Target, peptidyl-tRNA hydrolase: MGIRSFIHRLTAPPIKEHVPAGNYKLAIVVNNALKMKKGKIAAQVGHGAVSATLASSPALLDAWFSSGQAKICLKGDSDEHLLELKKKAEQSGLPAVKIRDAGRTQIPAGSLTIVAIGPALKEDLETITGDLKLL

Starting nanobody (VHH): QVQLVESGGGLVQPGGSLRLSCAASGFTISKRIMTWVRQAPGKGPEWIATITLSGSTEYADSTKGRFTISRDNAKNTLYLQMTSLKPEDTALYYCARYNYYLRDGNWIDYRGPGTQVTVSS

Predicted structure:
């Protein structure tokens, strides 16, 4: 971001947040390489959903909640795959958060368990995650 | 460095047409949600049109049916085709890059300096 672009944002009147109309979802990509059992997966998915919610603007949350707060859980192949997906999402202007396990059960501390992408329009998420299988 | 530069504005009579261009550099336009916004003197910014990652388009009610947003990925350029222009369309028009993630209520992470459109007899 250049200084001129930064200054223009600071001096222009705020633009009211506009969230495109449509069906919003949260894509939750689970690191399948970790072989977590279903109770652990459920807890990690919960972490991902809460983290994504806390990172979202009120207008984005309103759009997602009005779409039924939909979530789709997907298989990721590895740490590297999840990080690649997060980077791709961020480069496209989509929200993304990652969850690393505290190391209490089943897997080593700091393991990358989840990348959650969104909330965002279903179709926009598919440009990032459309090739992934359901969990 | 991200840059957006608008062009194609000018003076036009009511009922006329203009095509605005927005040349993007520092990023690939087809990999971002892009939008047009206008600001008339003394008024707040008004959202006009958005093109999503998938290529779907959405328009504000005030311009729906008269304006068309499009992009040329080979030229890394965003367009706004305007027809049936009215005096109330007089404004500074700028293209902008959308970001879902901005928690401060600002959905735009970059915008250009804009191009002036004046619709007058």
């Amino acid at each position: 971001m250049g200084i001129r672009s930064f200054i223009h944002r600071l001096t222009a009147p705020p633009i009211k947040e506009h969230v495109p109309a449509g069906n919003y979802k949260l894509a939750i990509v689970v690191n399948n390489a970790l072989k977590m059992k279903k109770g652990k997966i459920a807890a990690q998915v919960g972490h991902g959903a809460v983290s994504a919610t806390l990172a979202s603007s009120p207008a984005l949350l309103d759009a997602w909640f009005s779409s039924g707060q939909a979530k789709i859980c997907l298989k990721g192949d590895s740490d590297e795959h999840l990080l690649e997906l997060k980077k791709k999402a961020e480069q496209s202007g989509l929200p993304a958060v990652k969850i690393r396990d505290a190391g209490r059960t089943q897997i080593p501390a700091g393991s990358l368990t989840i990348v959650a992408i969104g909330p965002a329009l279903k179709e926009d998420l598919e440009t990032i995650t459309g090739d992934l299988k359901l969990l | 460095q991200v840059q957006l530069v608008e062009s194609g504005g000018g003076l036009v009579q009511p009922g006329g047409s203009l095509r605005l261009s927005c040349a993007a550099s520092g990023f690939t336009i087809s990999k971002r949600i892009m939008t047009w916004v206008r600001q008339a003197p003394g008024k707040g910014p008004e959202w006009i049109a958005t093109i999503t990652l998938s290529g779907s388009t959405e328009y504000a009610d005030s311009t729906k049916g008269r304006f068309t947003i499009s992009r040329d990925n080979a030229k890394n350029t965003l367009y706004l085709q305007m027809t049936s222009l009215k005096p109330e369309d007089t404004a500074l028009y700028y293209c902008a890059r959308y970001n879902y993630y901005l928690r401060d209520g600002n959905w735009i992470d970059y915008r250009g300096p804009g191009t002036q459109v004046t619709v007058s007899s």

The site combined helical and loop residues of the target. Helices supplied Ala59, Leu60, Glu90 to Ser92, Glu123, Asp124 and Thr127, while loops supplied Glu17 to Ala21, Ser57, Gly93 to Pro95 and Pro119 to Leu121. Residues are numbered sequentially along each chain, not by an antibody scheme. All structures and binding outcomes here were computed rather than measured. Each candidate was built on, and compared with, the current lead, meaning the best design so far.

The first candidate, p.Trp107Glu in CDR3, was predicted to impair binding severely. The tryptophan had lain against target Ile15, Lys16, Glu17 and His18 and hydrogen-bonded to the Lys16 backbone. With glutamate, the nanobody could not be placed reliably. A smaller, charged side chain probably could not replace the broad surface that the indole ring offered this loop.

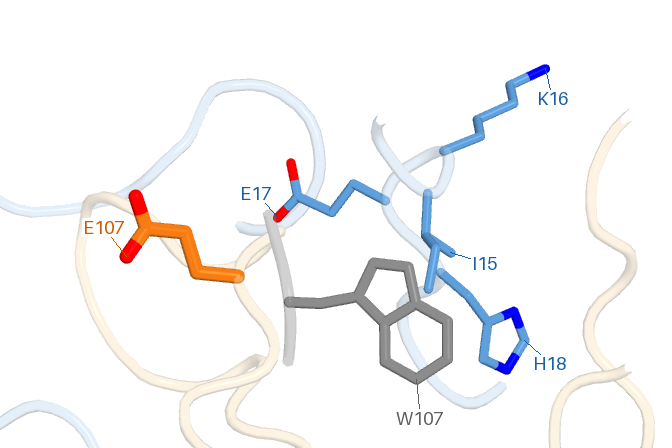
The p.Trp107Glu variant is laid onto the earlier pose near target Ile15 to His18, with the old side chain gray, the new one orange and target residues blue. Only one of the repeated predictions is pictured each time, with dashes for its possible hydrogen bonds; the text goes by what most predictions agree on, which may be fewer bonds.

In CDR2, p.Glu58Val was predicted to impair binding. Glutamate had rested against target Pro20 and Ala21 and formed a hydrogen bond to the Ala21 backbone. Valine is shorter and its side chain cannot hydrogen-bond, which may explain the loss, although the modelled complex was too uncertain to show what it did instead.

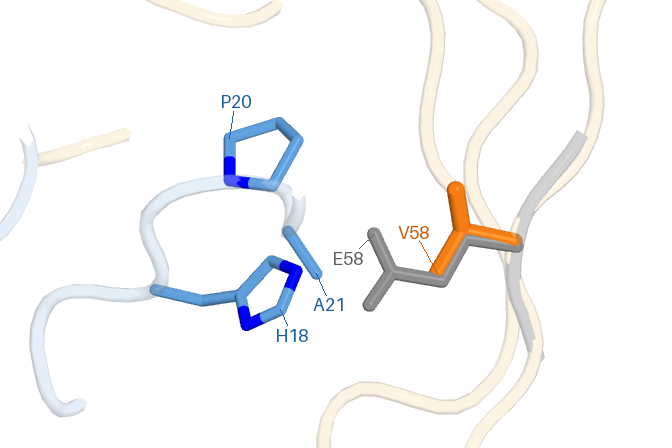
The p.Glu58Val variant is laid onto the earlier pose beside target His18, Pro20 and Ala21.

The CDR2 replacement p.Leu53Ile was predicted to impair binding of the starting design. Leucine had contacted target Ser92, Leu94 and Asp124, with its backbone hydrogen-bonded to Asp124. No dependable arrangement emerged for the variant, so the contacts did not explain why such a conservative change was costly here.

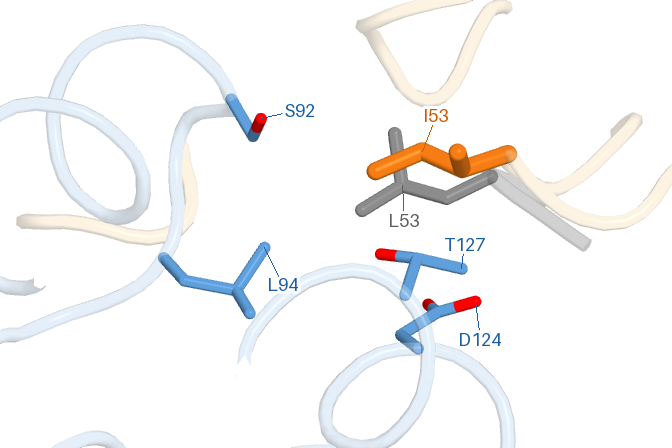
The p.Leu53Ile variant is laid onto the earlier pose near target Ser92, Leu94, Asp124 and Thr127.

With p.Ile33Phe in CDR1, predicted binding stayed about the same. Isoleucine had only grazed target Asp124, whereas the larger ring settled against it. Elsewhere, binder Glu58 gained a hydrogen bond to target His18, and binder Tyr98 lost its packing against target Pro20. These changes may have offset one another, and the starting design remained the current lead.

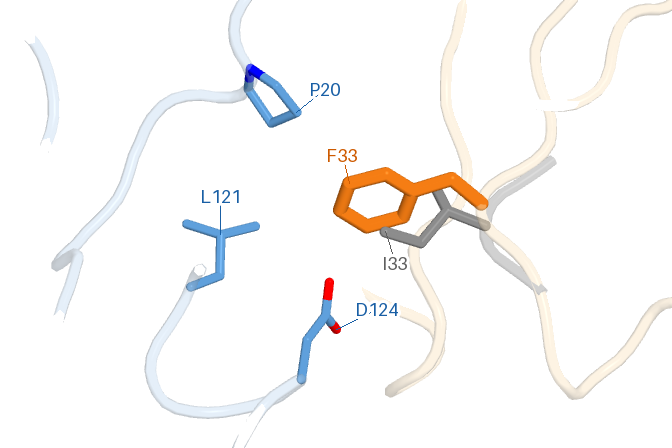
The p.Ile33Phe replacement is shown with target Pro20, Leu121 and Asp124.

Next, p.Tyr101Ala in CDR3 was predicted to improve binding greatly. Tyrosine had leaned on target Pro95, while alanine only brushed Gly93 and Pro95. Binder Glu58 gained a hydrogen bond to target His18, but binder Tyr100 lost its packing against target Tyr24 and Leu60 and its hydrogen bond to Asp124. The contacts alone therefore did not account for the gain. One possibility is that the bulky ring at 101 had kept CDR3 from sitting comfortably. This candidate became the current lead, and Ala101 was carried forward.

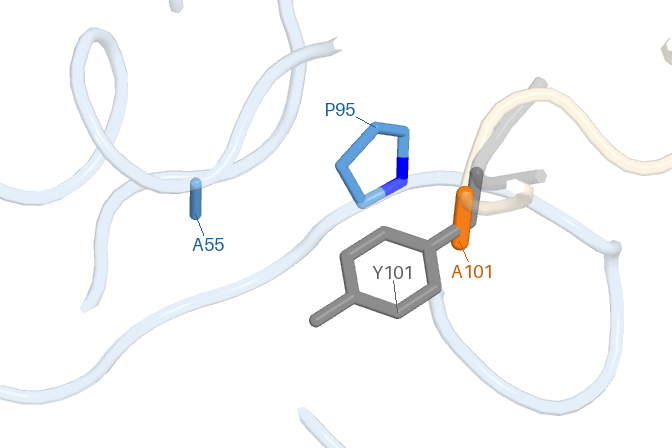
The p.Tyr101Ala replacement is shown with target Ala55 and Pro95.

In CDR1, p.Lys31Leu left predicted binding essentially unchanged and was not kept. In the current lead, lysine made only glancing contact with target Gln91 and Ser92, and leucine formed a hydrogen bond to Ser92 through its backbone. Such a bond needs no particular side chain, which may be why exchanging a charged residue for a hydrophobic one mattered so little.

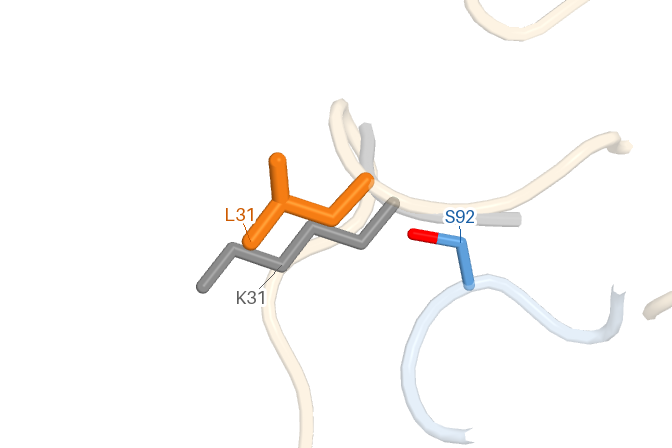
The p.Lys31Leu replacement appears beside target Ser92.

The candidate carrying p.Ile33Arg was predicted to impair binding sharply. Where isoleucine had hardly reached target Asp124, arginine formed salt bridges with Glu123 and Asp124. However, binder Leu53 lost both its packing and its backbone hydrogen bond to Asp124, and binder Val37 came away from target Ile15. New packing by binder Leu53, Ala101 and Trp107, against target Thr127, Pro95 and Tyr24 respectively, did not compensate. The arginine may have engaged the acidic helix at the expense of CDR2's hold on it.

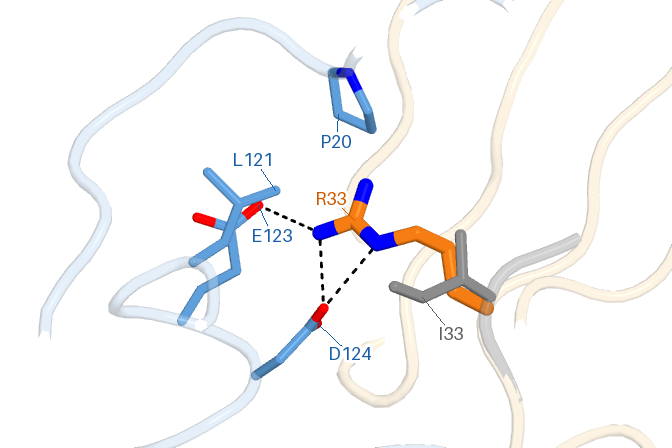
The p.Ile33Arg replacement is shown with target Pro20, Leu121, Glu123 and Asp124.

In CDR3, p.Asn99Pro was predicted to impair binding heavily. Asparagine had made only faint contact with target Gly93, yet the proline variant had no trustworthy placement. Proline restricts the backbone and removes its amide hydrogen, so it plausibly distorted the loop between binder Tyr98 and Tyr100, both of which engaged the target.

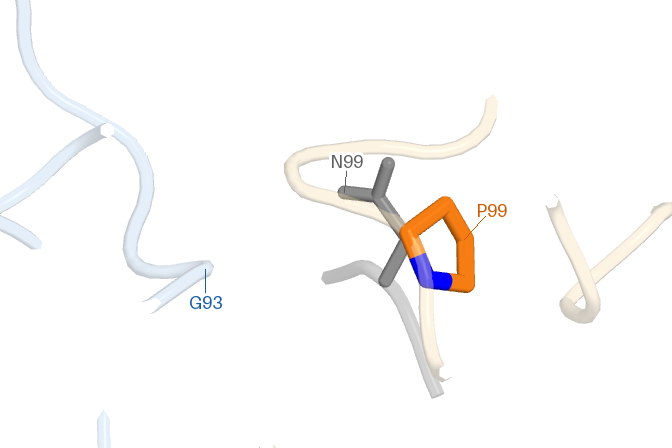
The p.Asn99Pro replacement appears beside target Gly93.

The replacement p.Ala101Leu was predicted to impair binding. Alanine had sat lightly by target Gly93 and Pro95, whereas leucine lay against Glu17 and Ser57 and hydrogen-bonded to Ser57 through its backbone. Binder Tyr100 gained packing against target Tyr24 and Leu60 and a hydrogen bond to the Leu121 backbone, while binder Trp107 lost contact with target Ala59. The change of partners suggested that the larger side chain had pushed CDR3 into a less favorable position, despite the added contacts.

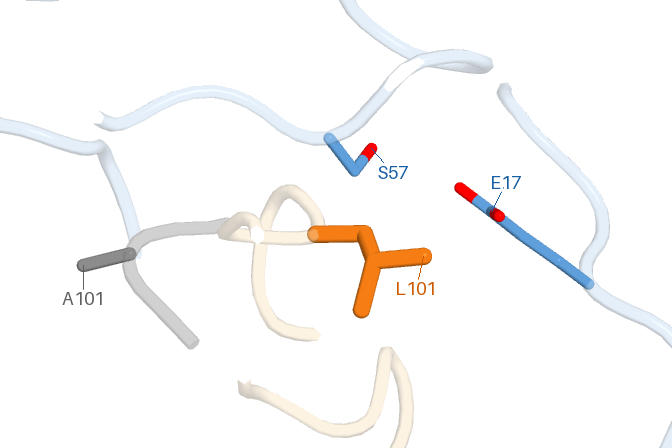
For p.Ala101Leu, the old binder is laid onto the new pose near target Glu17 and Ser57.

At the same position, p.Ala101Asn made no appreciable difference to predicted binding. Asparagine traded alanine's light contact with target Gly93 and Pro95 for a hydrogen bond to the Leu94 backbone. Taken together, the variants suggested that this position suited compact residues, polar or not, better than bulky leucine or tyrosine. The current lead kept alanine.

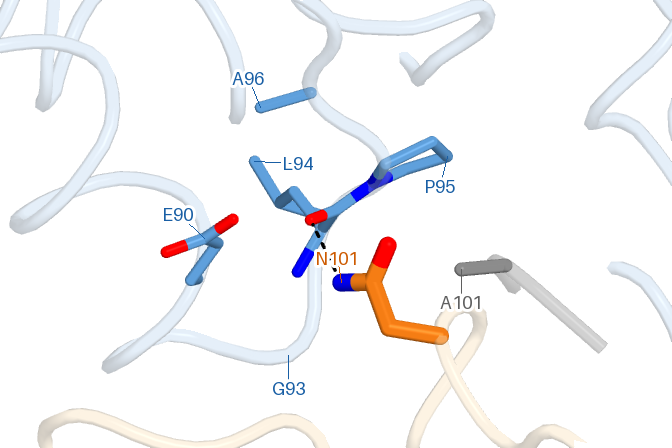
The p.Ala101Asn replacement is shown with target Glu90 and Gly93 to Ala96.

Back in CDR2, p.Leu53Gly was predicted to impair binding. Leucine's packing against target Ser92, Leu94 and Asp124 dwindled to a marginal contact with Asp124, and the backbone hydrogen bonds from binder positions 53 and 54 to Asp124 disappeared. Glycine removes the side chain and adds flexibility, so leucine had probably both covered the target surface and steadied the loop.

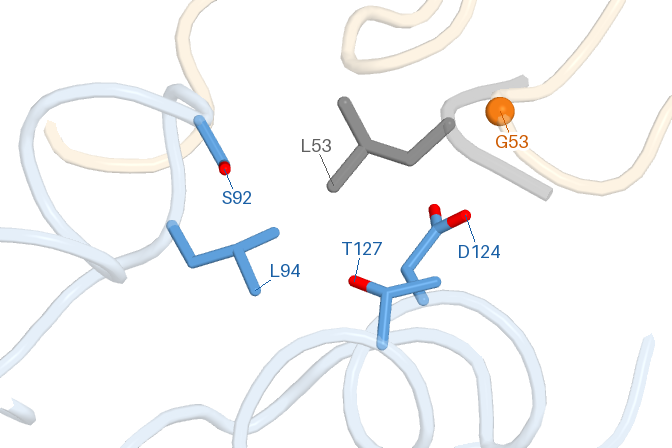
The p.Leu53Gly replacement is shown with target Ser92, Leu94, Asp124 and Thr127.

For p.Ile33Lys, the prediction was severely impaired binding. Lysine turned isoleucine's slight contact with target Asp124 into a salt bridge, while binder Ser54 lost its backbone hydrogen bond to that aspartate. Both positive residues tried at 33 had thus disturbed CDR2's bonding to Asp124. Since phenylalanine had been tolerated in the starting design, charge seemed a likelier cause than bulk. Charged groups must shed water to pair up, and a new salt bridge need not repay that cost.

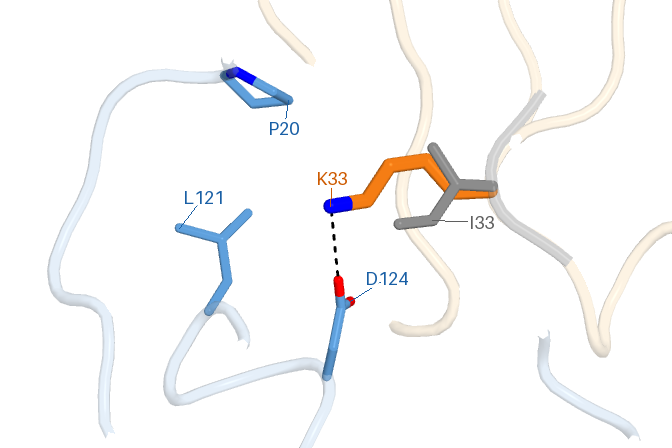
The p.Ile33Lys replacement appears with target Pro20, Leu121 and Asp124.

Predicted binding held roughly steady with p.Arg32Gly in CDR1. Arginine had rested on target Ser92, which glycine scarcely reached. Meanwhile, binder Pro45 gained packing against target Pro13, and binder Ser54 gained a hydrogen bond to target Asp124. The arginine side chain appeared dispensable, but the replacement was not carried forward.

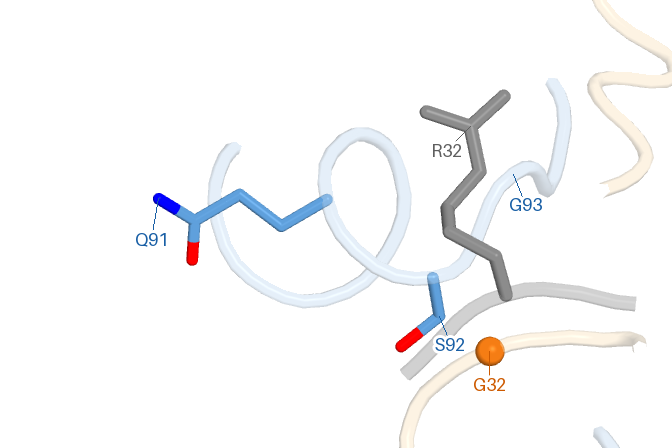
The p.Arg32Gly replacement is shown with target Gln91, Ser92 and Gly93.

Made this time in the current lead containing Ala101, p.Leu53Ile was predicted to improve binding. Isoleucine kept leucine's packing against target Leu94 and Asp124 and the backbone hydrogen bond to Asp124, but contacted Thr127 in place of Ser92. Binder Ser54 gained a hydrogen bond to target Asp124, and binder Tyr98 gained packing against target His18. Isoleucine branches closer to the backbone, which may have fitted CDR2 more snugly to the helix. Because the same replacement had fared worse alongside Tyr101, its value apparently depended on the rest of the binder. The design with Ile53 and Ala101 became the current lead.

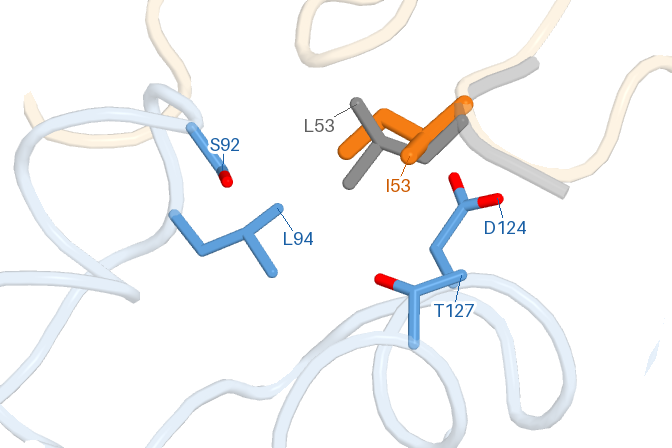
The p.Leu53Ile replacement is shown with target Ser92, Leu94, Asp124 and Thr127.

The replacement p.Ile53Tyr was predicted to impair binding drastically. Isoleucine had fitted against target Leu94, Asp124 and Thr127, while the tyrosine variant yielded no reliable complex. The ring was probably too large for that space. Together with the glycine result, this pointed to a medium-sized aliphatic residue at 53.

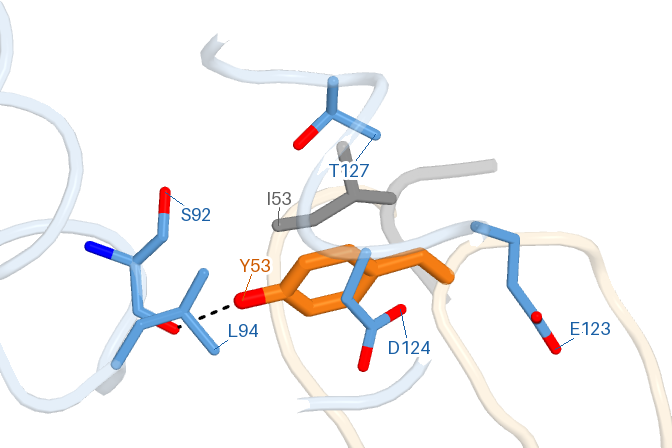
The p.Ile53Tyr replacement appears with target Ser92, Leu94, Glu123, Asp124 and Thr127.

One position along, p.Ser54Tyr was predicted to impair binding by a wide margin. Tyrosine retained serine's packing against target Glu123 and its backbone hydrogen bond to Asp124, but lost the side-chain hydrogen bond to Asp124. Binder Ile53 also came away from target Leu94. Binder Tyr100 and Ala101 gained packing against target Tyr24 and Pro95 respectively, and binder Trp107 bonded to the target Lys16 backbone, without making up the difference. Although both residues carry a hydroxyl, tyrosine likely held it too far out to serve the nearby aspartate.

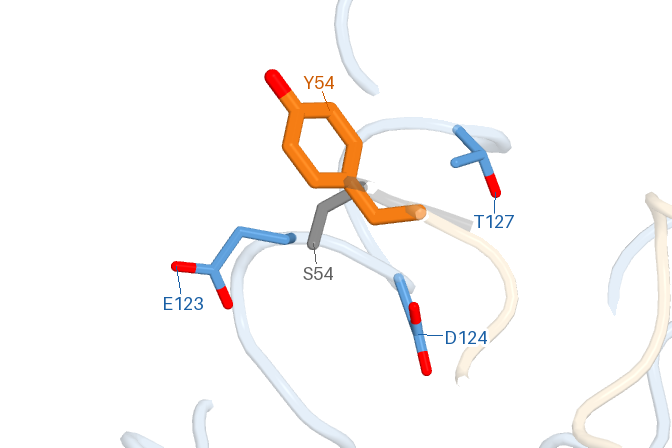
The p.Ser54Tyr replacement is shown with target Glu123, Asp124 and Thr127.

In CDR3, p.Tyr100Leu was predicted to improve binding. Like tyrosine, leucine nestled against target Leu60, Leu94 and Pro95 and formed a backbone-to-backbone hydrogen bond with Gly93. Binder Ala101 now also settled against target Pro95. A smaller, wholly nonpolar side chain may have matched this hydrophobic patch better and let its neighbor draw closer. This candidate became the current lead.

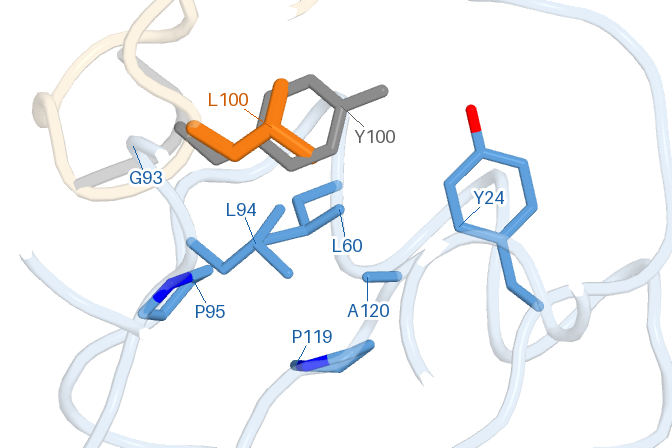
The p.Tyr100Leu replacement is shown with target Tyr24, Leu60, Gly93 to Pro95, Pro119 and Ala120.

The best design overall combined p.Leu53Ile, p.Tyr100Leu and p.Tyr101Ala, which together were predicted to improve binding greatly over the start.

Its sequence: QVQLVESGGGLVQPGGSLRLSCAASGFTISKRIMTWVRQAPGKGPEWIATITISGSTEYADSTKGRFTISRDNAKNTLYLQMTSLKPEDTALYYCARYNLALRDGNWIDYRGPGTQVTVSS

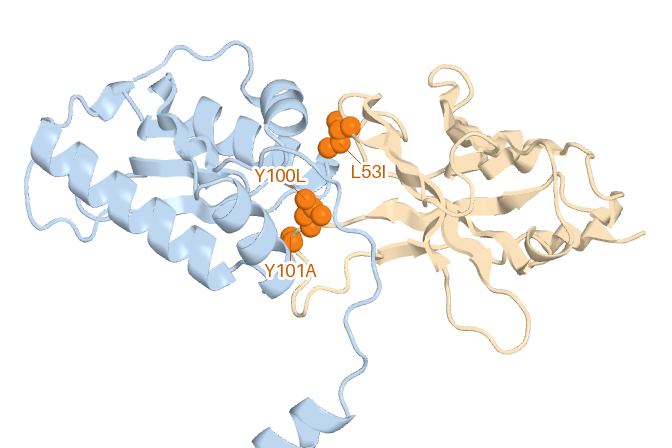
The whole final complex is shown with the target pale blue, the binder pale orange and the side chains that differ from the start as orange spheres.

Against this target, the predictions favored a close fit over added bulk or charge. In binder CDR3, that meant leucine at 100 on the target's Leu60, Leu94 and Pro95 patch, a compact residue at 101, and no proline at 99. They also favored keeping tryptophan at 107, which in the best design lay against target Glu17, Val19, Ala59 and Leu60. Binder Glu58 and Tyr98 held the target loop from His18 to Ala21. Hydrogen-bonding glutamate was preferred to valine at 58, while 98 was never varied.

At the target's acidic helix, the predictions favored a medium aliphatic residue at binder position 53, specifically isoleucine once Ala101 was present, and a small hydrogen-bonding serine at 54. They disfavored glycine at 53, tyrosine at either position, and a positive charge at 33, even when it formed a salt bridge. Binder positions 31 and 32 tolerated the replacements tried, whereas every candidate seen to lose a CDR2 hydrogen bond to target Asp124 was predicted to bind less well.